Mutating a minibinder against a Streptomyces anti-sigma factor antagonist

The site on this Streptomyces anti-sigma factor antagonist poses a problem of mixed chemistry. Methionine, valine and phenylalanine side chains offer nonpolar surface, but they are bordered by arginines on a helix and acidic residues in loops. A binder has to cover the greasy parts while leaving the charges paired or in water. Nothing here comes from an experiment: both the structures and the effects on binding are computed.

Target sequence: MPETHEPSAPAPAAGPTVLALPGEIDLATVPALSARLDALTARPRPDLVLDLRPTEFIDCAGLGVLCRARNRVLARRGRLRLVTDSARFLRMLRVTGLGGVFEVQPRLPDLPAGTYSRC

Starting minibinder, 66 residues: MKKFNFSKLTKKEKEEFKDFFGGLPPEFVDDLESGKELAEIQIEGLEKRNPKKAERLRELVKKITA

Here is the predicted structure of the unmutated complex.
Amino acid sequence: MPETHEPSAPAPAAGPTVLALPGEIDLATVPALSARLDALTARPRPDLVLDLRPTEFIDCAGLGVLCRARNRVLARRGRLRLVTDSARFLRMLRVTGLGGVFEVQPRLPDLPAGTYSRC
Amino acid sequence: MKKFNFSKLTKKEKEEFKDFFGGLPPEFVDDLESGKELAEIQIEGLEKRNPKKAERLRELVKKITA
């Protein structure tokens, strides 16, 4: 019996798209990050989780990129979550007038398996 | 004083300062107290990774708040 290897449909239980952002989110790295986030939010109801726990530094250009991603997600009735428990980051959000703007949580959400269960 | 005094910086120092914040943050234009807190947050973030940059940012902030 031939067995066809065909990813004929993405699993509906794939869950959110998770992107870890290690290192620096600043003027030098923002153009590439912005392009990635534009692509990830260019769909109906994008569901995006940005893991900032490995983020070591962020400046105002980095905050601007996060705001752009949020606006794109909201326009498409999606969801954007930031993962961090950094007191410095949370204080930065408050000082820049972004307190309460983002959905922030200390750990990743539970993620479904990334494998298709049926076709 | 309600705003930072950027006339205390040379043209090169202004560009250097912008790089620390990814541009000219609104807090440095509109509200001195928020701008000072943002500078402190950024200095804290740099302290372990790049203490020379942290000290440099401290120097620039002193110039524009003197």

In the starting model, the binder's third helix supplies most of the interface. Its Leu38 and Ile41 meet target Met92, its Gln42 and Leu46 meet target Phe57, and its Glu37, Glu44 and Arg49 form salt bridges. The end of the binder's first helix and the following loop lie against target Asp59 and Cys60. Each variant is made from and compared with the current lead, initially this design.

1. Ile41Phe is predicted to destabilize the complex. Binder Ile41, in the third helix, sits among target Arg88, Arg91, Met92 and Val95. Phenylalanine keeps the position nonpolar, but its broad, rigid ring may not fit a space that suits a branched aliphatic chain. The variant cannot be placed reliably on the target, so its new contacts are unknown, and it is set aside.

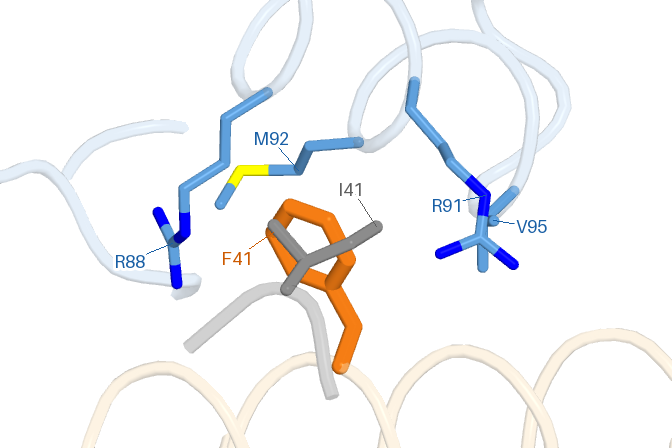
Ile41Phe, with the old side chain in gray, the new one in orange, and target Arg88, Arg91, Met92 and Val95 in blue. Dashes in these pictures mark polar contacts in a single prediction; the text goes by what most predictions agree on, which may be fewer bonds.

2. With Leu38Tyr, predicted binding is reduced. Binder Leu38, a turn earlier on the same helix, rests against target Met92 and Thr96. Tyrosine adds bulk and a hydroxyl that needs a partner if buried. Either could account for the loss, though no dependable bound structure emerges to tell them apart. Leucine stays.

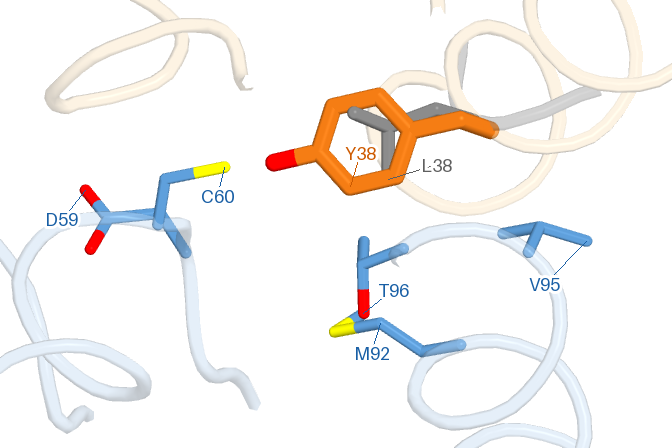
Leu38Tyr beside target Asp59, Cys60, Met92, Val95 and Thr96.

3. Glu44Trp reduces predicted binding. Binder Glu44, further along the third helix, forms a salt bridge with target Arg91, which a neutral indole cannot reproduce. Losing that charge pair is a plausible cost, but where the tryptophan would settle is uncertain. The mutation is not kept.

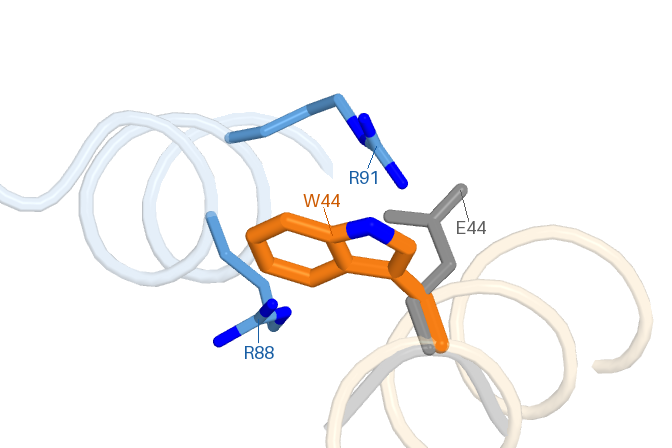
Glu44Trp, overlaid on the earlier design's pose, with target Arg88 and Arg91.

4. Together, Asp19Lys and Glu37Arg are predicted to destabilize the complex. Binder Asp19, in the first helix, only grazes target Leu27 and Asp59, whereas binder Glu37 pairs with target Arg91 and Arg94 and leans on Val95. An arginine facing those arginines would be expected to repel them. However, the variant's placement is unresolved and two charges are reversed at once, so neither mutation can be blamed alone. Both are dropped.

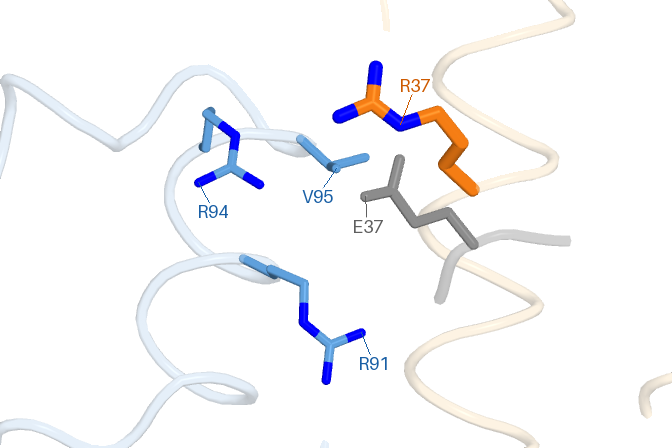
Glu37Arg with target Arg91, Arg94 and Val95.

5. Combining Glu37Trp with Gln42Lys greatly reduces predicted binding. The first mutation removes the acid that pairs with target Arg91 and Arg94. The second replaces a third-helix glutamine that lies against target Phe57 and hydrogen-bonds to the backbone of target Ile58. Polar contacts on both sides of the site may therefore suffer, although the model offers no trustworthy arrangement to inspect. The current lead stands.

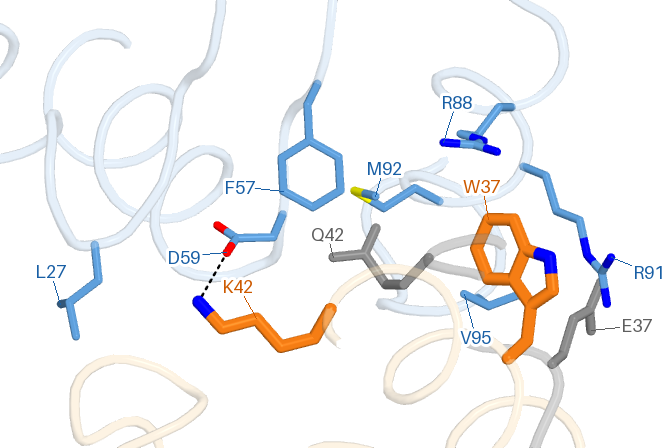
Glu37Trp and Gln42Lys among target residues including Phe57, Asp59, Arg91 and Val95.

6. Gly45Glu is predicted to destabilize the complex severely. Binder Gly45, in the third helix, makes only glancing contact with target Glu56, Phe57 and Arg88. Its lack of a side chain may be what lets the helix approach closely, whereas glutamate needs room and brings negative charge near target Glu56. This remains an inference, since the variant has no well-defined bound position. Glycine is retained.

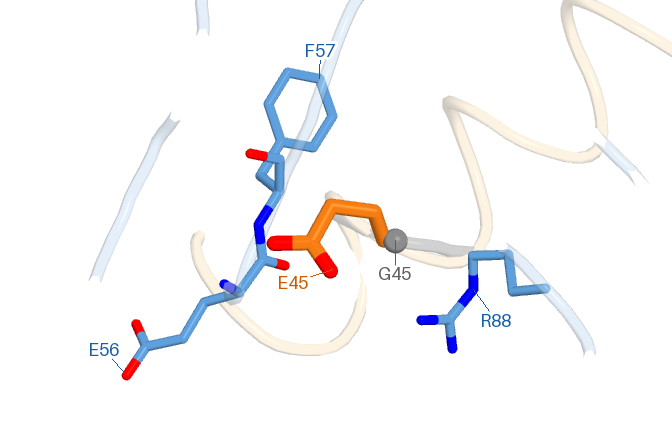
Gly45Glu, superimposed on the earlier design's pose, with target Glu56, Phe57 and Arg88.

7. With Ser34Tyr and Ile41Arg, predicted binding is sharply reduced. Binder Ser34, early in the third helix, just brushes target Val95. The replacement of binder Ile41 puts a positive charge at a position next to target Met92 and flanked by target Arg88 and Arg91. That looks unfavorable, but the bulky tyrosine may also contribute, and the modelled geometry is too uncertain to say. Neither is carried forward.

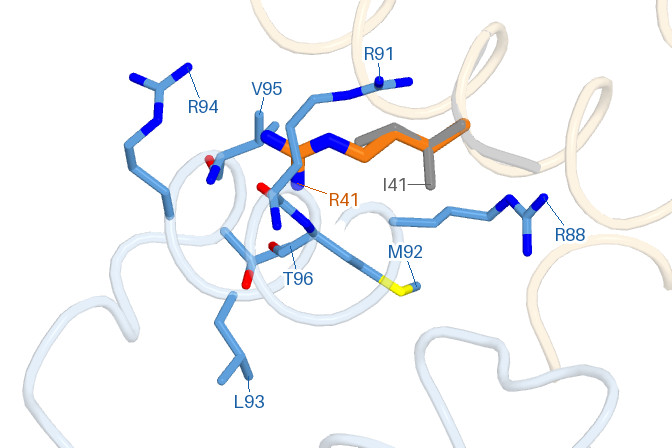
Ile41Arg, laid onto the earlier design's pose, with target residues including Arg88, Arg91, Met92 and Val95.

8. Ile41Gln, on its own, greatly reduces predicted binding. Isoleucine offers hydrocarbon surface to target Met92 and Val95, and probably to the aliphatic stems of target Arg88 and Arg91. Glutamine substitutes an amide that is costly to take out of water. No reliable new contacts can be read, but a heavier penalty than with phenylalanine suggests that nonpolar character matters here along with shape. Isoleucine remains.

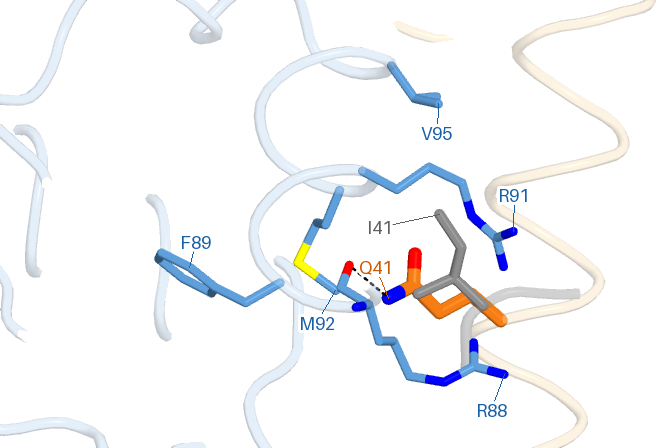
Ile41Gln surrounded by target Arg88, Phe89, Arg91, Met92 and Val95.

9. The pair Ile41Met and Gln42Ile is predicted to destabilize the complex strongly. Both new residues are hydrophobic, yet the binder finds no convincing position on the target. Methionine is more flexible than the isoleucine it replaces beside target Met92, and isoleucine at binder position 42 has no side-chain group to bond with the backbone of target Ile58. Either change could be responsible, and both are discarded.

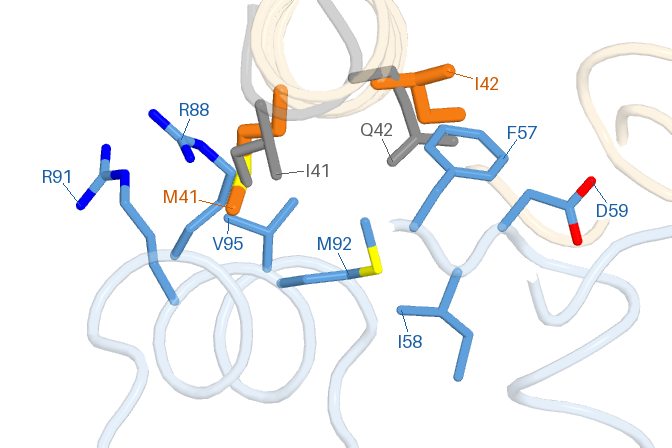
Ile41Met and Gln42Ile with target residues including Phe57, Ile58, Arg88 and Met92.

10. The pair Phe20Ile and Phe21Val is predicted to stabilize the complex. In the binder's first helix, Val21 keeps the backbone-to-backbone hydrogen bond with target Cys60, while Ile20 grazes target Phe57 but no longer Asp59. Binder Gly22 trades its hydrogen bond to target Asp59 for one with the backbone of target Ala61, and binder Glu27 loses contact with target Thr96. Smaller side chains may let the two backbones meet more comfortably, though the credit cannot be divided. This variant becomes the current lead.

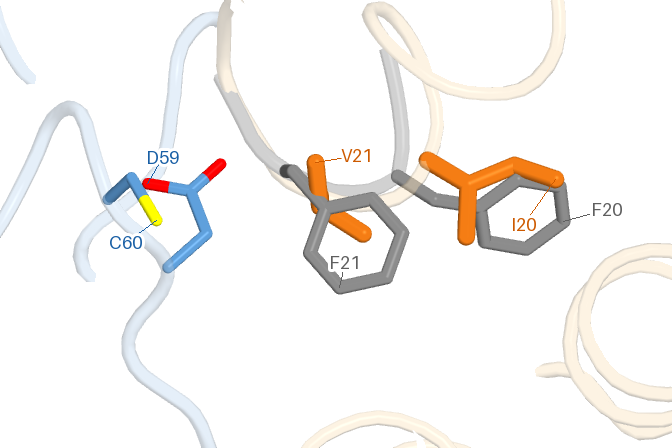
Phe20Ile and Phe21Val near target Asp59 and Cys60.

11. Glu44Trp, now made in the new current lead, reduces predicted binding. The salt bridge with target Arg91 gives way to tryptophan contacts with target Ala87 and Arg88. Target Arg88 also gains hydrogen bonds with binder Gln42 and the backbone of binder Ile41. These additions apparently do not repay the lost charge pair, a reading that agrees with variant 3. Glutamate is kept.

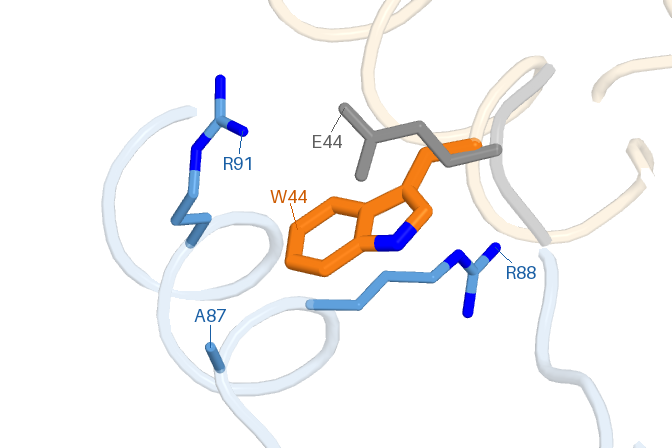
Glu44Trp with target Ala87, Arg88 and Arg91.

12. With Ser34Lys, predicted binding is greatly improved. Like the serine, the lysine only skims target Val95. Nearby, binder Leu38 regains the contact with target Thr96 that it has in the starting design. Lysine favors helices more than serine does and might steady this end of the third helix, but the contacts do not explain so large a gain. The mutation joins Phe20Ile and Phe21Val in the current lead.

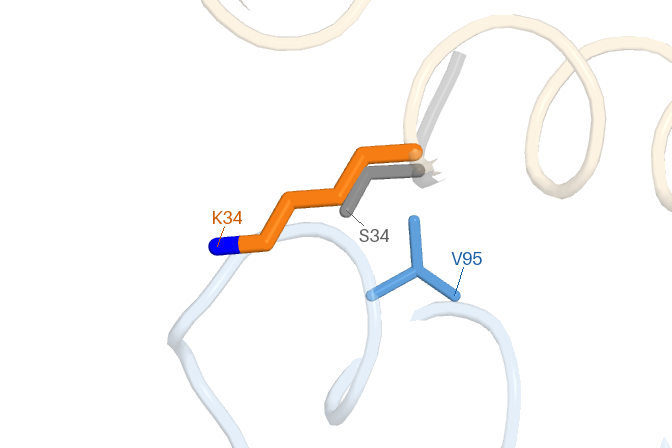
Ser34Lys next to target Val95.

13. Glu27Gln with Glu37Asp is predicted to destabilize the complex strongly. In the current lead, Glu27 of the binder's second helix lies against target Val95 and Thr96; glutamine instead hydrogen-bonds to the Thr96 backbone. Binder residue 37 touches target Val95 as either acid. Lost packing at position 27, or aspartate's shorter reach and poorer helix propensity, could explain why two conservative mutations cost so much. Neither is adopted.

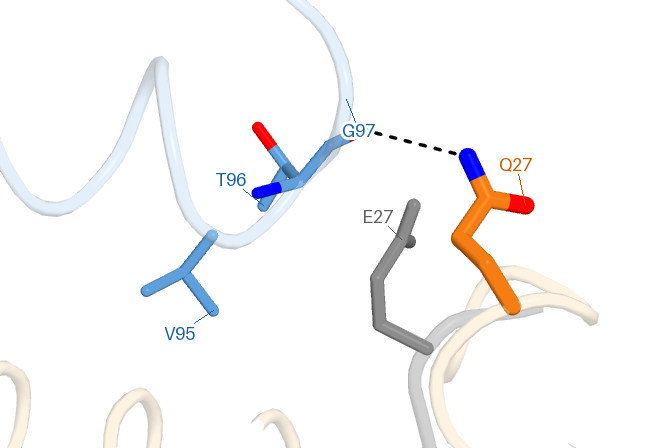
Glu27Gln alongside target Val95, Thr96 and Gly97.

14. Lys3Arg leaves predicted binding essentially unchanged. This position lies in a loop near the binder's amino terminus, and neither side chain makes a lasting contact with the target. Little effect is expected from a swap that preserves charge outside the interface. The current lead keeps its lysine.

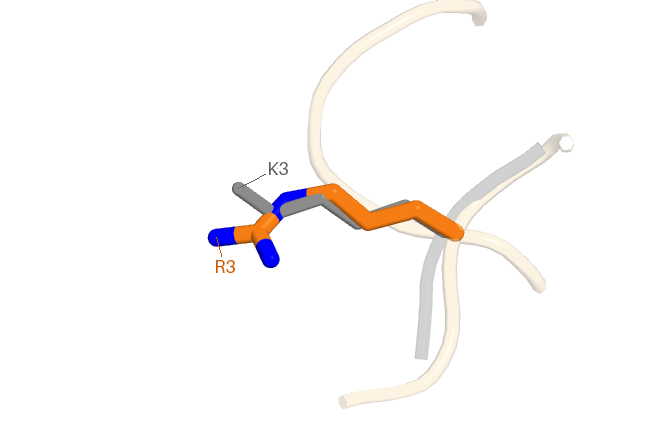
Lys3Arg, with no target residue near enough to be drawn.

15. With Asp19Arg and Lys48Glu, predicted binding is greatly reduced. Binder residue 19 stays in marginal contact with target Leu27, and binder residue 48, in the third helix, has no steady target partner before or after. Yet binder Gln42 loses both its contact with target Phe57 and its hydrogen bond to the Ile58 backbone. The charge reversals may act indirectly, by shifting how the binder's helices sit. Both are set aside.

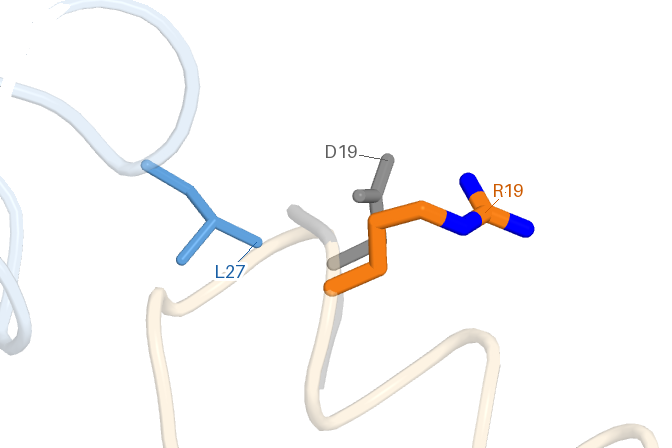
Asp19Arg beside target Leu27.

16. Asp19Arg, this time with Thr65Asn, is predicted to destabilize the complex. Binder residue 19 again only grazes target Leu27, and position 65, in the binder's fourth helix, makes no persistent target contact. Binder Leu38 moves from target Thr96 to Cys60, binder Pro25 loses target Cys60, and binder Phe28 picks up target Val95. The arginine is common to this loss and the larger one before it, but it is never tested alone. The current lead is unchanged.

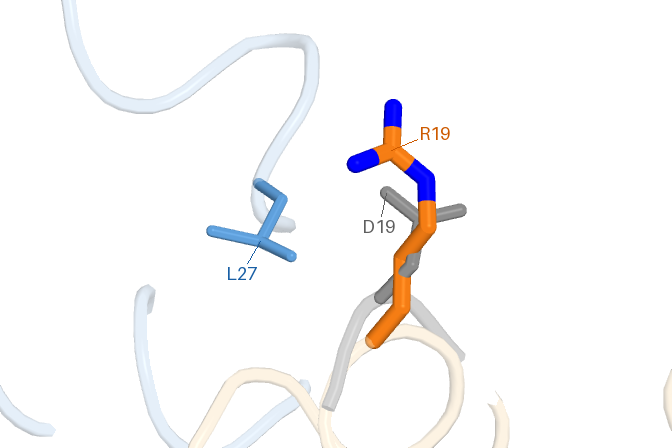
Asp19Arg in this variant, shown with target Leu27.

17. Ile41Val plus Leu46Gln sharply reduces predicted binding. The shorter valine keeps target Arg91 and Met92 but no longer reaches Arg88. Glutamine at binder position 46 still meets target Phe57, now offering a polar side chain to the ring. Binder Leu38 exchanges target Thr96 for Cys60, binder Phe28 contacts target Thr96, and binder Glu40 forms a salt bridge with target Arg91. Thinner nonpolar packing at one or both mutated sites plausibly outweighs these gains, and the pair is dropped.

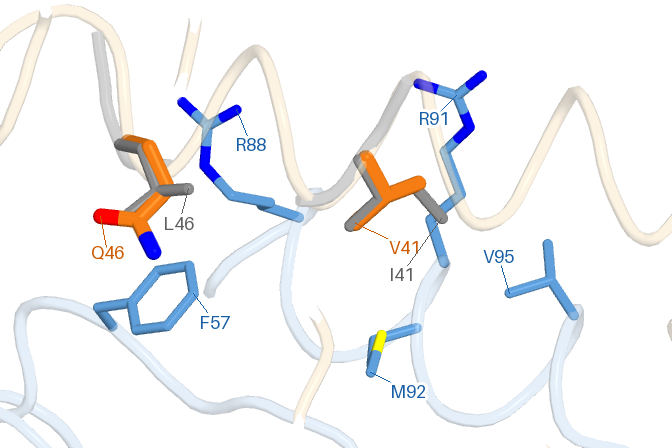
Ile41Val and Leu46Gln with target Phe57, Arg88, Arg91, Met92 and Val95.

18. Leu38Glu is predicted to destabilize the complex severely. Where leucine covers target Met92 and Thr96, a carboxylate would have to shed water against uncharged partners, and the model no longer settles on a credible complex. Taken with the tyrosine of variant 2, this suggests that the position needs a nonpolar side chain of moderate size. Leucine is retained.

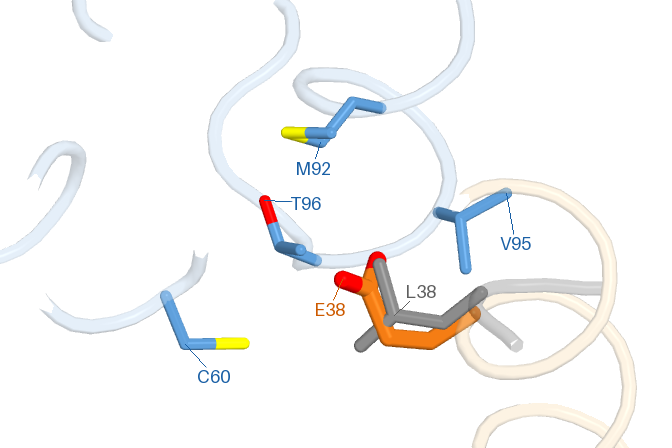
Leu38Glu with target Cys60, Met92, Val95 and Thr96.

19. For Gln42Ser with Gly45Ile, predicted binding is greatly reduced. Binder Gln42 lies against target Phe57 and Asp59 and bonds to the backbone of target Ile58, a reach that serine probably cannot match. Isoleucine adds bulk where binder Gly45 passes close to target Glu56, Phe57 and Arg88. The variant's binding mode is uncertain and the two effects cannot be separated. Neither mutation is kept.

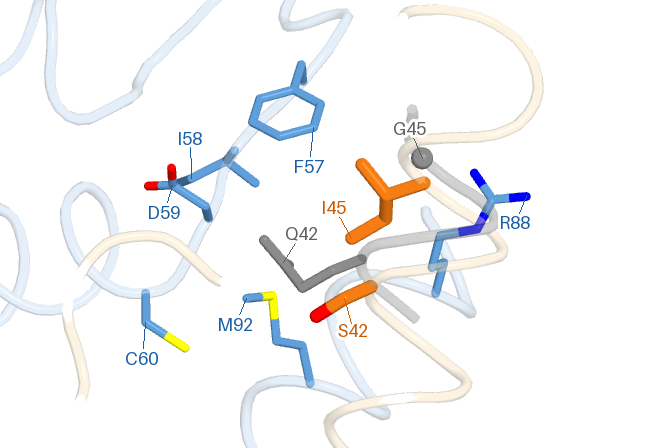
Gln42Ser and Gly45Ile among target residues including Phe57, Ile58, Asp59 and Arg88.

The best design overall is variant 12, which carries Phe20Ile, Phe21Val and Ser34Lys. Its predicted binding is greatly improved over the start, and its interface is modelled with confidence.

Final sequence: MKKFNFSKLTKKEKEEFKDIVGGLPPEFVDDLEKGKELAEIQIEGLEKRNPKKAERLRELVKKITA

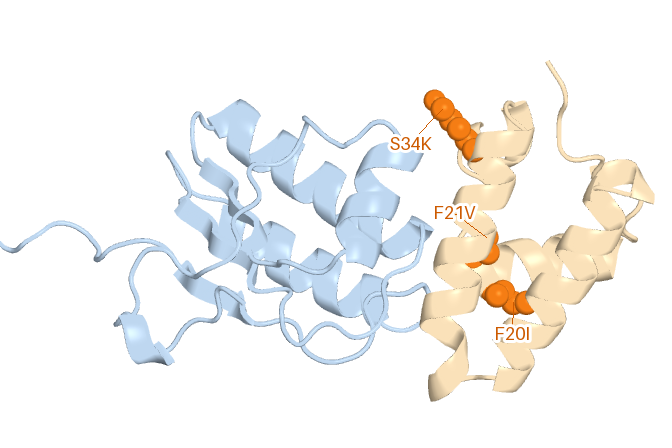
The whole final complex, with the target in pale blue, the binder in pale orange, and side chains that differ from the start as orange spheres.

Against this target, the predictions favor a helix that presents closely fitted aliphatic side chains. Binder Leu38 covers target Met92 and Thr96, binder Ile41 fits among target Arg88, Arg91 and Met92, and binder Leu46 rests on target Phe57. Polar contacts frame this core: binder Gln42 bonds to the backbone of target Ile58, binder Glu44 pairs with target Arg91, and binder Arg49, which is never varied, pairs with target Glu24. The binder's glutamates at 27 and 37 lie against target Val95. Support for binder positions 27, 37, 42 and 46 comes only from paired mutations.

The predictions also favor the smaller, branched pair Ile20 and Val21 in the binder's first helix, where the backbone at positions 21 and 22 bonds to target Cys60 and Ala61. Lysine is preferred to serine at binder position 34, for reasons the contacts leave open. The changes to avoid in the binder are aromatic, polar or charged replacements at 38 and 41, trading the acid at 44 for tryptophan, and probably any bulky side chain in place of Gly45.